The surface this binder covers lies mostly toward the C-terminal end of a bacterial DUF5615 domain-containing protein, where helices and loops flank a short strand. The binder is a nanobody, and each mutant is compared with the baseline, the best design so far. All structures and binding changes here are computed predictions, not observations. Residues are numbered sequentially along each chain, not by an antibody scheme.

Target: MKLLFDENLSPKLVAALADVFPDSAHVDRAGLGSANDGTVWEYAREHGFTLVSKDSDFHEKSFLHGYPPKVIWIKRGNCTNKQIEMILRNKAEHIQAMINDPDAAFLILL

Starting binder: QVQLQESGGGLVMTGGSLRLSCAVSGRYNFANIYAWFRQAPGKEREFVSGMDKFLGTTYSADSVKDRFTISRDKTKNTVYLQMNSLKPEDTAVYYCAAAYIVDDDSIPNAKEYFYWGQGTQVTVSS

The predicted pose of the binder on its target:
């Protein structure tokens, strides 16, 4: 399973989580650093990514359109990059279960 | 939208059993925590039992943990609450609710449940 990290997340997460989420990418590395949410959404759909973001916009798109792509919303207040790395690592089983569940389109991490 | 519909409530004698059902419907079930809450007249809604949809982990309030069991039937997309050894203090409206995963395996506060059923009355008589 591979993640696409939105602009509000650190590009360093790609390397930091490569052991659990190989082949992940950040929107900056994909040339999408200034792209609107619709463009990022379509890129994730076309390339088989699960989208990860700290804001609600992709959750709202998931609600309206379903998957693909599946969405992870990190719904936390102020977090360090390390805290975000740790929640994604600690919830890797939940994330995999969500990705594999045909009745699930997104996961919210609090 | 996810919709939750409770059934199975009713009148039961002290020491008896009931099984509540919560039918989960809607396109793309977005919730990953299911729980039962209850509210007696004049009291605040309180947590009873909950489960993680994906891993099947369950949690129960101390007052019911030896008597009530939450479970889920994936094929019917239905959540159950098996209630044994019922007591008059279990009398309440029972609500099914759904929420999103939490970081530390703690039970989400009631404010974190986004989907609620309309409730089913359980009355335990002496």
């Amino acid at each position: 399973m591979k993640l696409l990290f939105d602009e509000n997340l650190s590009p360093k997460l790609v390397a930091a989580l490569a052991d659990v989420f190989p082949d992940s990418a950040h929107v900056d590395r994909a040339g999408l650093g200034s792209a609107n949410d619709g463009t990022v959404w379509e890129y994730a759909r076309e390339h088989g990514f699960t989208l990860v973001s700290k804001d609600s916009d992709f959750h709202e798109k998931s609600f309206l359109h379903g998957y693909p792509p599946k969405v992870i919303w990190i719904k936390r207040g102020n977090c360090t990059n390390k805290q975000i790395e740790m929640i994604l690592r600690n919830k890797a089983e939940h994330i995999q279960a969500m990705i594999n569940d045909p009745d699930a389109a997104f996961l919210i991490l609090l | 939208q996810v919709q939750l519909q409770e059934s199975g409530g009713g009148l039961v004698m002290t020491g008896g059993s009931l099984r509540l059902s919560c039918a989960v419907s809607g396109r793309y079930n977005f919730a990953n925590i299911y729980a039962w809450f209850r509210q007696a007249p004049g009291k605040e809604r309180e947590f009873v039992s909950g489960m993680d949809k994906f891993l099947g982990t369950t949690y129960s309030a101390d007052s019911v943990k030896d008597r009530f069991t939450i479970s889920r039937d994936k094929t019917k997309n239905t959540v159950y609450l098996q209630m044994n050894s019922l007591k008059p203090e279990d009398t309440a409206v029972y609500y099914c609710a759904a929420a999103y995963i939490v970081d530390d395996d703690s039970i989400p506060n009631a404010k974190e449940y986004f989907y609620w059923g309309q409730g089913t009355q359980v009355t335990v008589s002496s």

## Mutant 1: Y100F

Should I expect Y100F, in CDR3, to boost binding? No, predicted binding stays about the same. The edit removes a hydroxyl from the ring, but neither the start nor the mutant is placed reliably on the target, so contacts cannot be compared. The start remains the baseline.

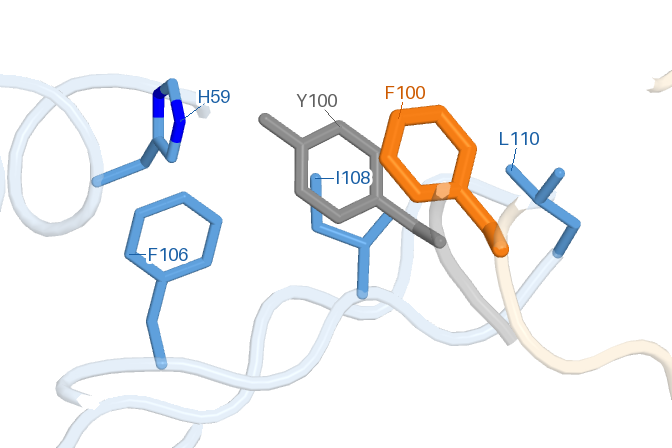
Y100F near target Phe106, Ile108 and Leu110, with the old side chain gray, the new one orange and target residues blue. Throughout, dashed lines are the polar contacts of just the one model drawn; a bond that most other predictions lack is treated as absent in the text.

## Mutant 2: D52N and I101A

Do D52N in CDR2 and I101A in CDR3 improve affinity? No, predicted affinity drops. One edit removes a negative charge and the other trims a hydrophobic side chain. The pose is uncertain, and neither can be blamed alone. Both are discarded.

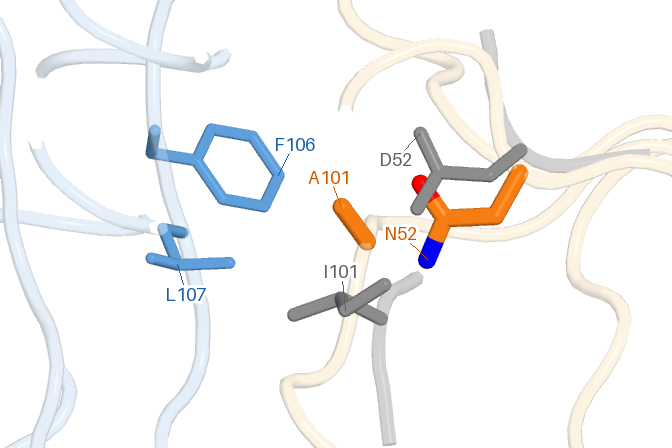
D52N and I101A with target Phe106 and Leu107, the old binder overlaid on the new pose.

## Mutant 3: F54R

Is binding lost with F54R, in CDR2? Yes, computed binding declines. A long, positive side chain replaces an aromatic ring, though no dependable pose shows what it meets. Phe54 stays.

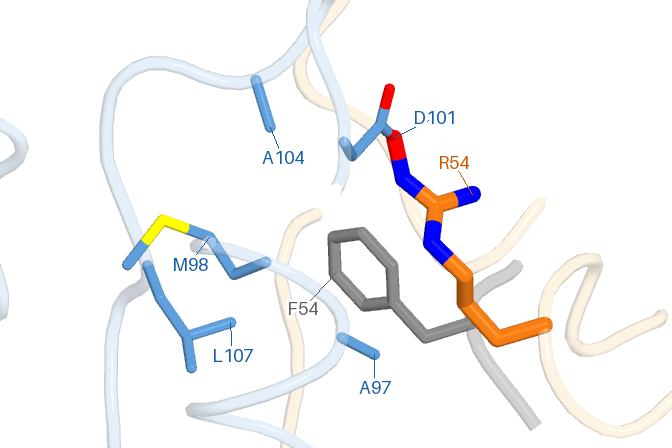
F54R near target Ala97, Met98 and Asp101.

## Mutant 4: F30L and V102F

Do F30L in CDR1 and V102F in CDR3 loosen the binder's hold? No, the modelled hold is about the same. One hydrophobic side chain shrinks while another grows, and with the pose unresolved, their separate effects are unknown. Neither is kept.

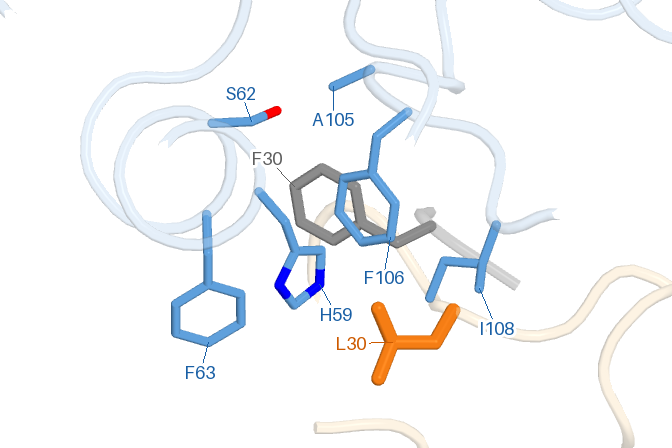
F30L near target Phe63, Ala105 and Phe106.

## Mutant 5: F114Y

Should I expect a boost from F114Y, in CDR3? No, expect little change. The ring gains a hydroxyl, but no partner for it can be identified in so uncertain a complex. The baseline stands.

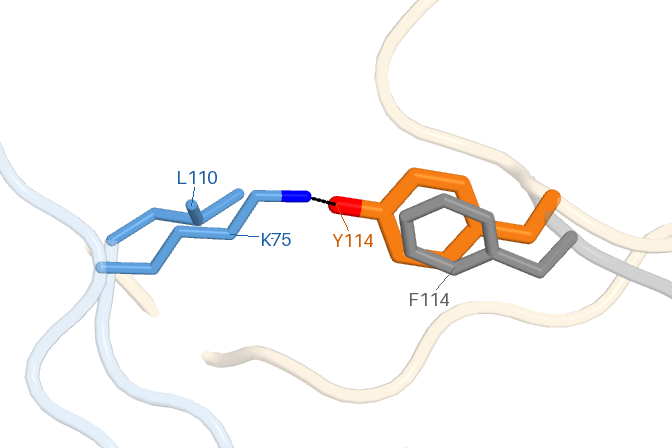
F114Y near target Lys75 and Leu110.

## Mutant 6: D52R

Can you tell me whether D52R improves affinity? It is predicted to lower it. The edit reverses the charge and lengthens the side chain, and without a reliable pose either could be responsible. Asp52 stays.

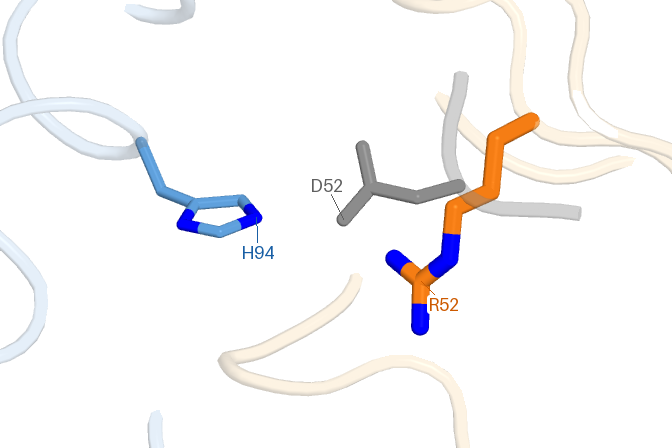
D52R near target His94.

## Mutant 7: F54H

Is binding lost with F54H? Yes, predicted binding falls. There are no trustworthy contacts to consult, but histidine, like arginine, is more polar than phenylalanine, so the position may prefer a hydrophobic residue. The edit is dropped.

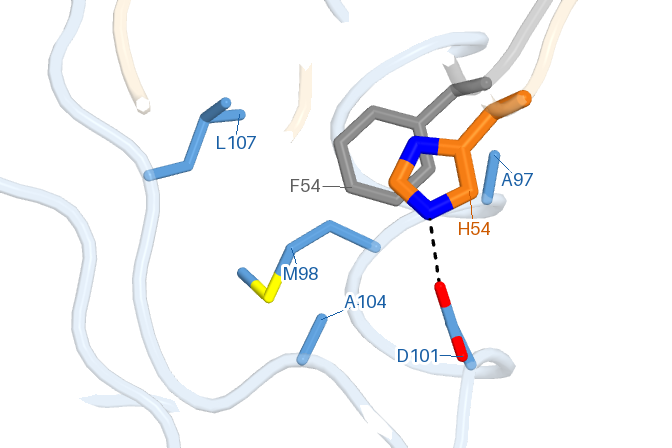
F54H near target Ala97, Met98 and Asp101.

## Mutant 8: I101R

Does I101R reduce how well the binder holds on? Yes, the computed hold is reduced. Added length and charge may suit this CDR3 position poorly, although the pose is too doubtful to confirm it. Ile101 stays.

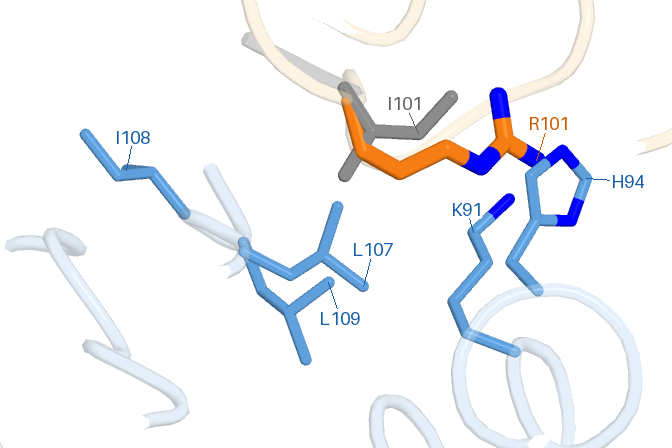
I101R near target Lys91, His94 and Leu107.

## Mutant 9: V102D

Should I expect V102D to boost binding? No, expect a decline. The pose is again unsettled, but since phenylalanine was tolerated here alongside F30L, charge may matter more than size. The start is still the baseline.

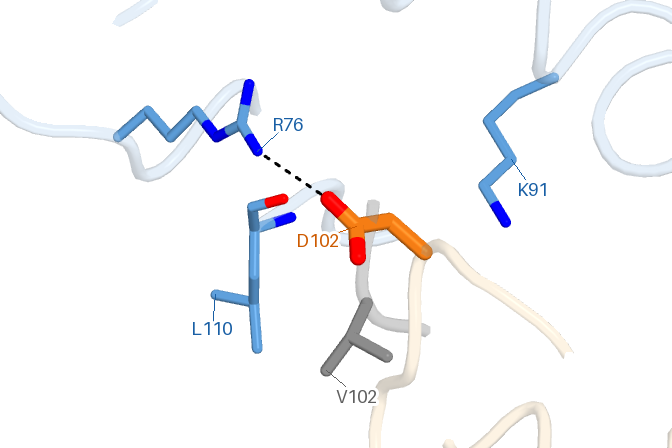
V102D near target Arg76, Lys91 and Leu110.

## Mutant 10: K53R

Does K53R, in CDR2, improve affinity for the target? Yes, predicted affinity improves. Where the lysine design had no reliable placement, this one does, with binder Arg53 forming a salt bridge to target Asp101. Both side chains are positive, but arginine's flat guanidinium group can meet both oxygens of a carboxylate, which may help anchor the loop. This mutant becomes the baseline.

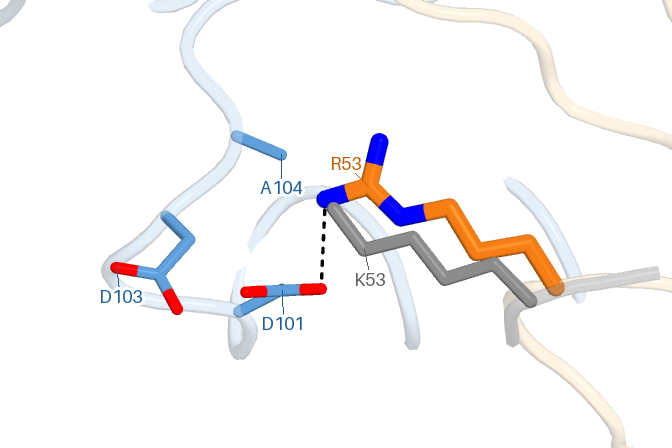
K53R near target Asp101, Asp103 and Ala104.

## Mutant 11: F54L

Is binding lost with F54L? No, a gain is predicted. Binder Phe54 rested against target Ala97, Met98, Asp101 and Ala104. Leucine keeps Ala97 and Met98, leaves the other two and reaches His94. A compact hydrophobic side chain seems to suit this helix face, consistent with the earlier declines for arginine and histidine.

The pose also shifts. Binder Phe30 now packs against target Asp103, binder Lys74 forms a salt bridge with that same aspartate, and binder Asn32 hydrogen-bonds to the backbone of target Phe106. Binder Tyr28, Tyr100 and Ile101 lose their packing with target Ala105, Leu110 and Lys91, respectively. The gain may therefore reflect the whole rearrangement. F54L joins the baseline.

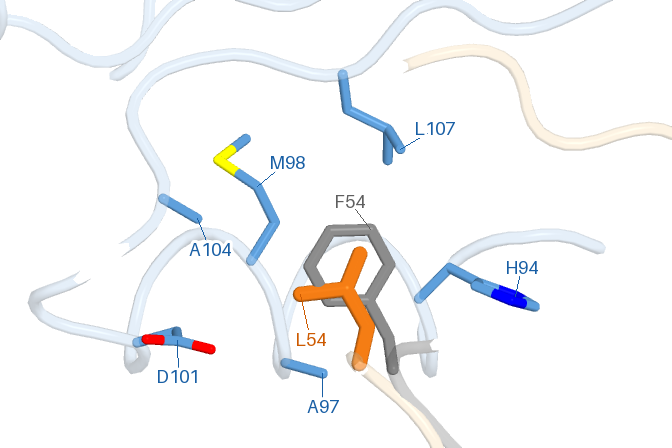
F54L near target His94, Ala97 and Met98.

## Mutant 12: Y100F

On this baseline, does Y100F weaken the hold? No, the modelled hold becomes firmer. Like the tyrosine, binder Phe100 lies against target Phe106 and Ile108 and makes a backbone hydrogen bond with Ile108, but it no longer touches Phe63. Binder Tyr113 gains packing on target Lys75 and Leu110, while binder Phe114 leaves target Ile108.

A ring without a hydroxyl may sit more easily among these nonpolar residues. The same edit made little difference in the start, so its benefit seems to depend on the CDR2 edits made since. It is carried forward.

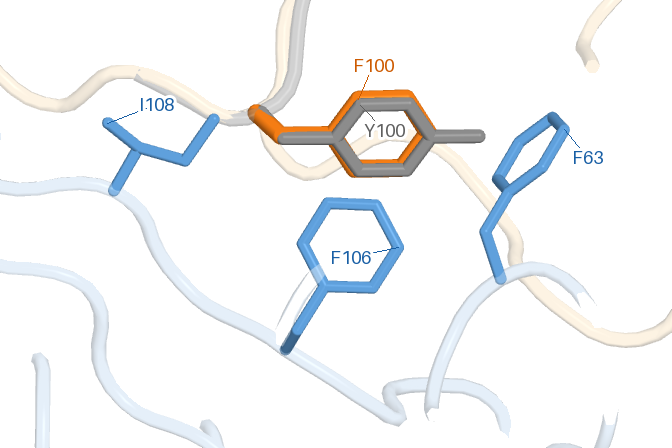
Y100F near target Phe63, Phe106 and Ile108.

## Mutant 13: D52E

Should I expect D52E to boost binding? No, expect a steep decline. Binder Asp52 hydrogen-bonds to target His94, and glutamate keeps that bond while also packing against the histidine. Elsewhere, binder Phe100 and Phe114 regain target Phe63 and Ile108, respectively. However, the salt bridge from binder Lys74 to target Asp103 breaks, and binder Tyr113 loses target Lys75 and Leu110.

The charge is unchanged, so the extra length probably nudges the binder out of position. The result with the long arginine fits that reading. Asp52 stays.

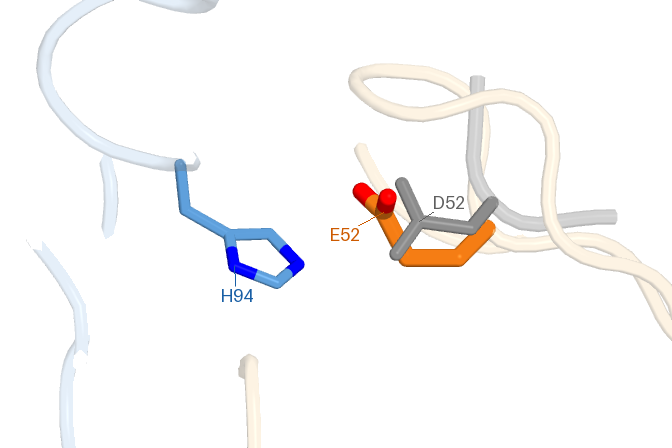
D52E near target His94.

## Mutant 14: L55I

Would L55I, in CDR2, improve affinity? No, computed affinity drops. Both side chains pack against target Glu93 and His94, and the only contact lost is between binder Tyr113 and target Leu110. Isoleucine's branch close to the backbone may fit the loop less well, but the contacts do not really explain the drop. Leu55 is retained.

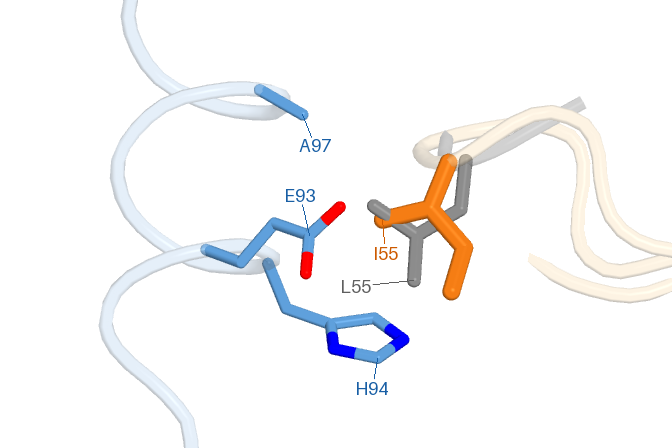
L55I near target Glu93, His94 and Ala97.

## Mutant 15: I101A

Is binding lost with I101A alone? No, predicted binding rises. Alanine still touches target Ile108 and Leu110, as isoleucine did. Binder Val102 gains a backbone hydrogen bond with target Leu110, and binder Asp104 and Glu112 form salt bridges with target Arg76 and Lys75, respectively. Binder Tyr113 gives up target Lys75 and Leu110.

The smaller side chain may let CDR3 lie closer to the target, which would also fit the decline with arginine. The earlier drop involving I101A included D52N and came on a different baseline, so it does not contradict this result. I101A is kept.

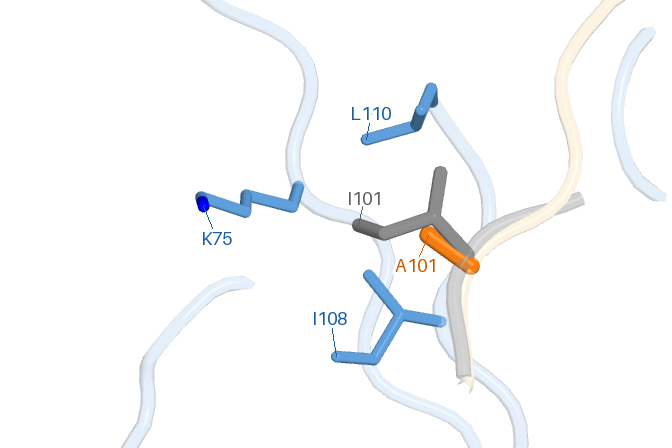
I101A near target Lys75, Ile108 and Leu110.

## Mutant 16: F30V and D105E

Do F30V in CDR1 and D105E in CDR3 reduce the hold? No, it is predicted to tighten. Binder Val30 packs against target Asp103, as the phenylalanine did. Binder Asp105 had no stable contact, and the longer glutamate only grazes target Lys91. Binder Tyr113 recovers target Leu110, but binder Phe100 stops packing on target Ile108, and binder Glu112 loses both its salt bridge with target Lys75 and its packing on Leu110.

These exchanges do not clearly account for the gain, and neither edit can be credited alone. Both are carried forward.

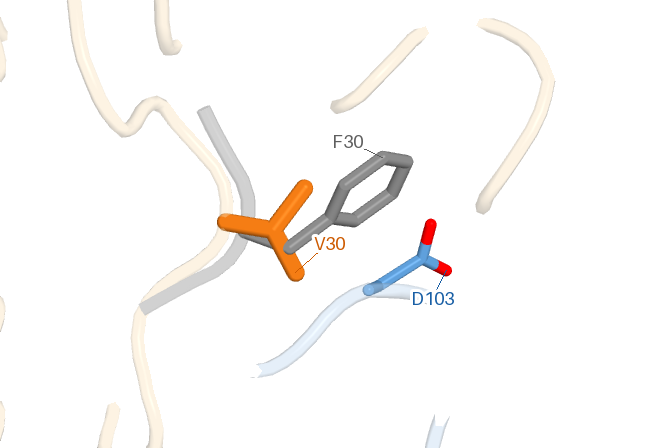
F30V near target Asp103.

## The best design

The best design carries F30V, K53R, F54L, Y100F, I101A and D105E. It is predicted to bind far better than the start, and its modelled interface is confident.

Final binder: QVQLQESGGGLVMTGGSLRLSCAVSGRYNVANIYAWFRQAPGKEREFVSGMDRLLGTTYSADSVKDRFTISRDKTKNTVYLQMNSLKPEDTAVYYCAAAFAVDDESIPNAKEYFYWGQGTQVTVSS

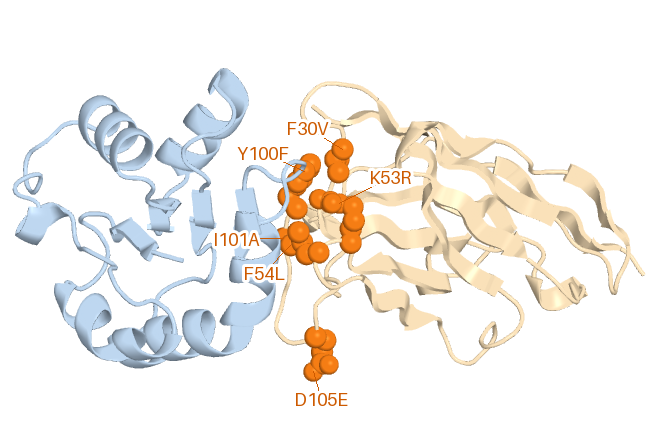
The whole final complex, with the target pale blue, the binder pale orange and side chains that differ from the start as orange spheres.

## What this target wants

The predictions favor a CDR3 that pairs backbone to backbone with target Ile108 and Leu110, through binder positions 100 and 102. They favor phenylalanine at 100 against target Phe106, a small alanine at 101, and a nonpolar residue at 102, where valine packs on target Lys91 and Leu107.

On the target helix bearing His94, they favor a short aspartate at binder position 52 and leucines at 54 and 55. Around the edges, binder Arg53, Lys74 and Asp104 supply opposite charges to target Asp101, Asp103 and Arg76, respectively. Binder Arg27 and Tyr28 hydrogen-bond to the target backbone around Phe63, although they, like Lys74 and Asp104, are untested by edits.

The predictions argue against longer side chains at binder position 52, arginine or histidine at 54, isoleucine at 55, arginine at 101 and aspartate at 102. Several of these warnings come from designs with uncertain poses and deserve less weight.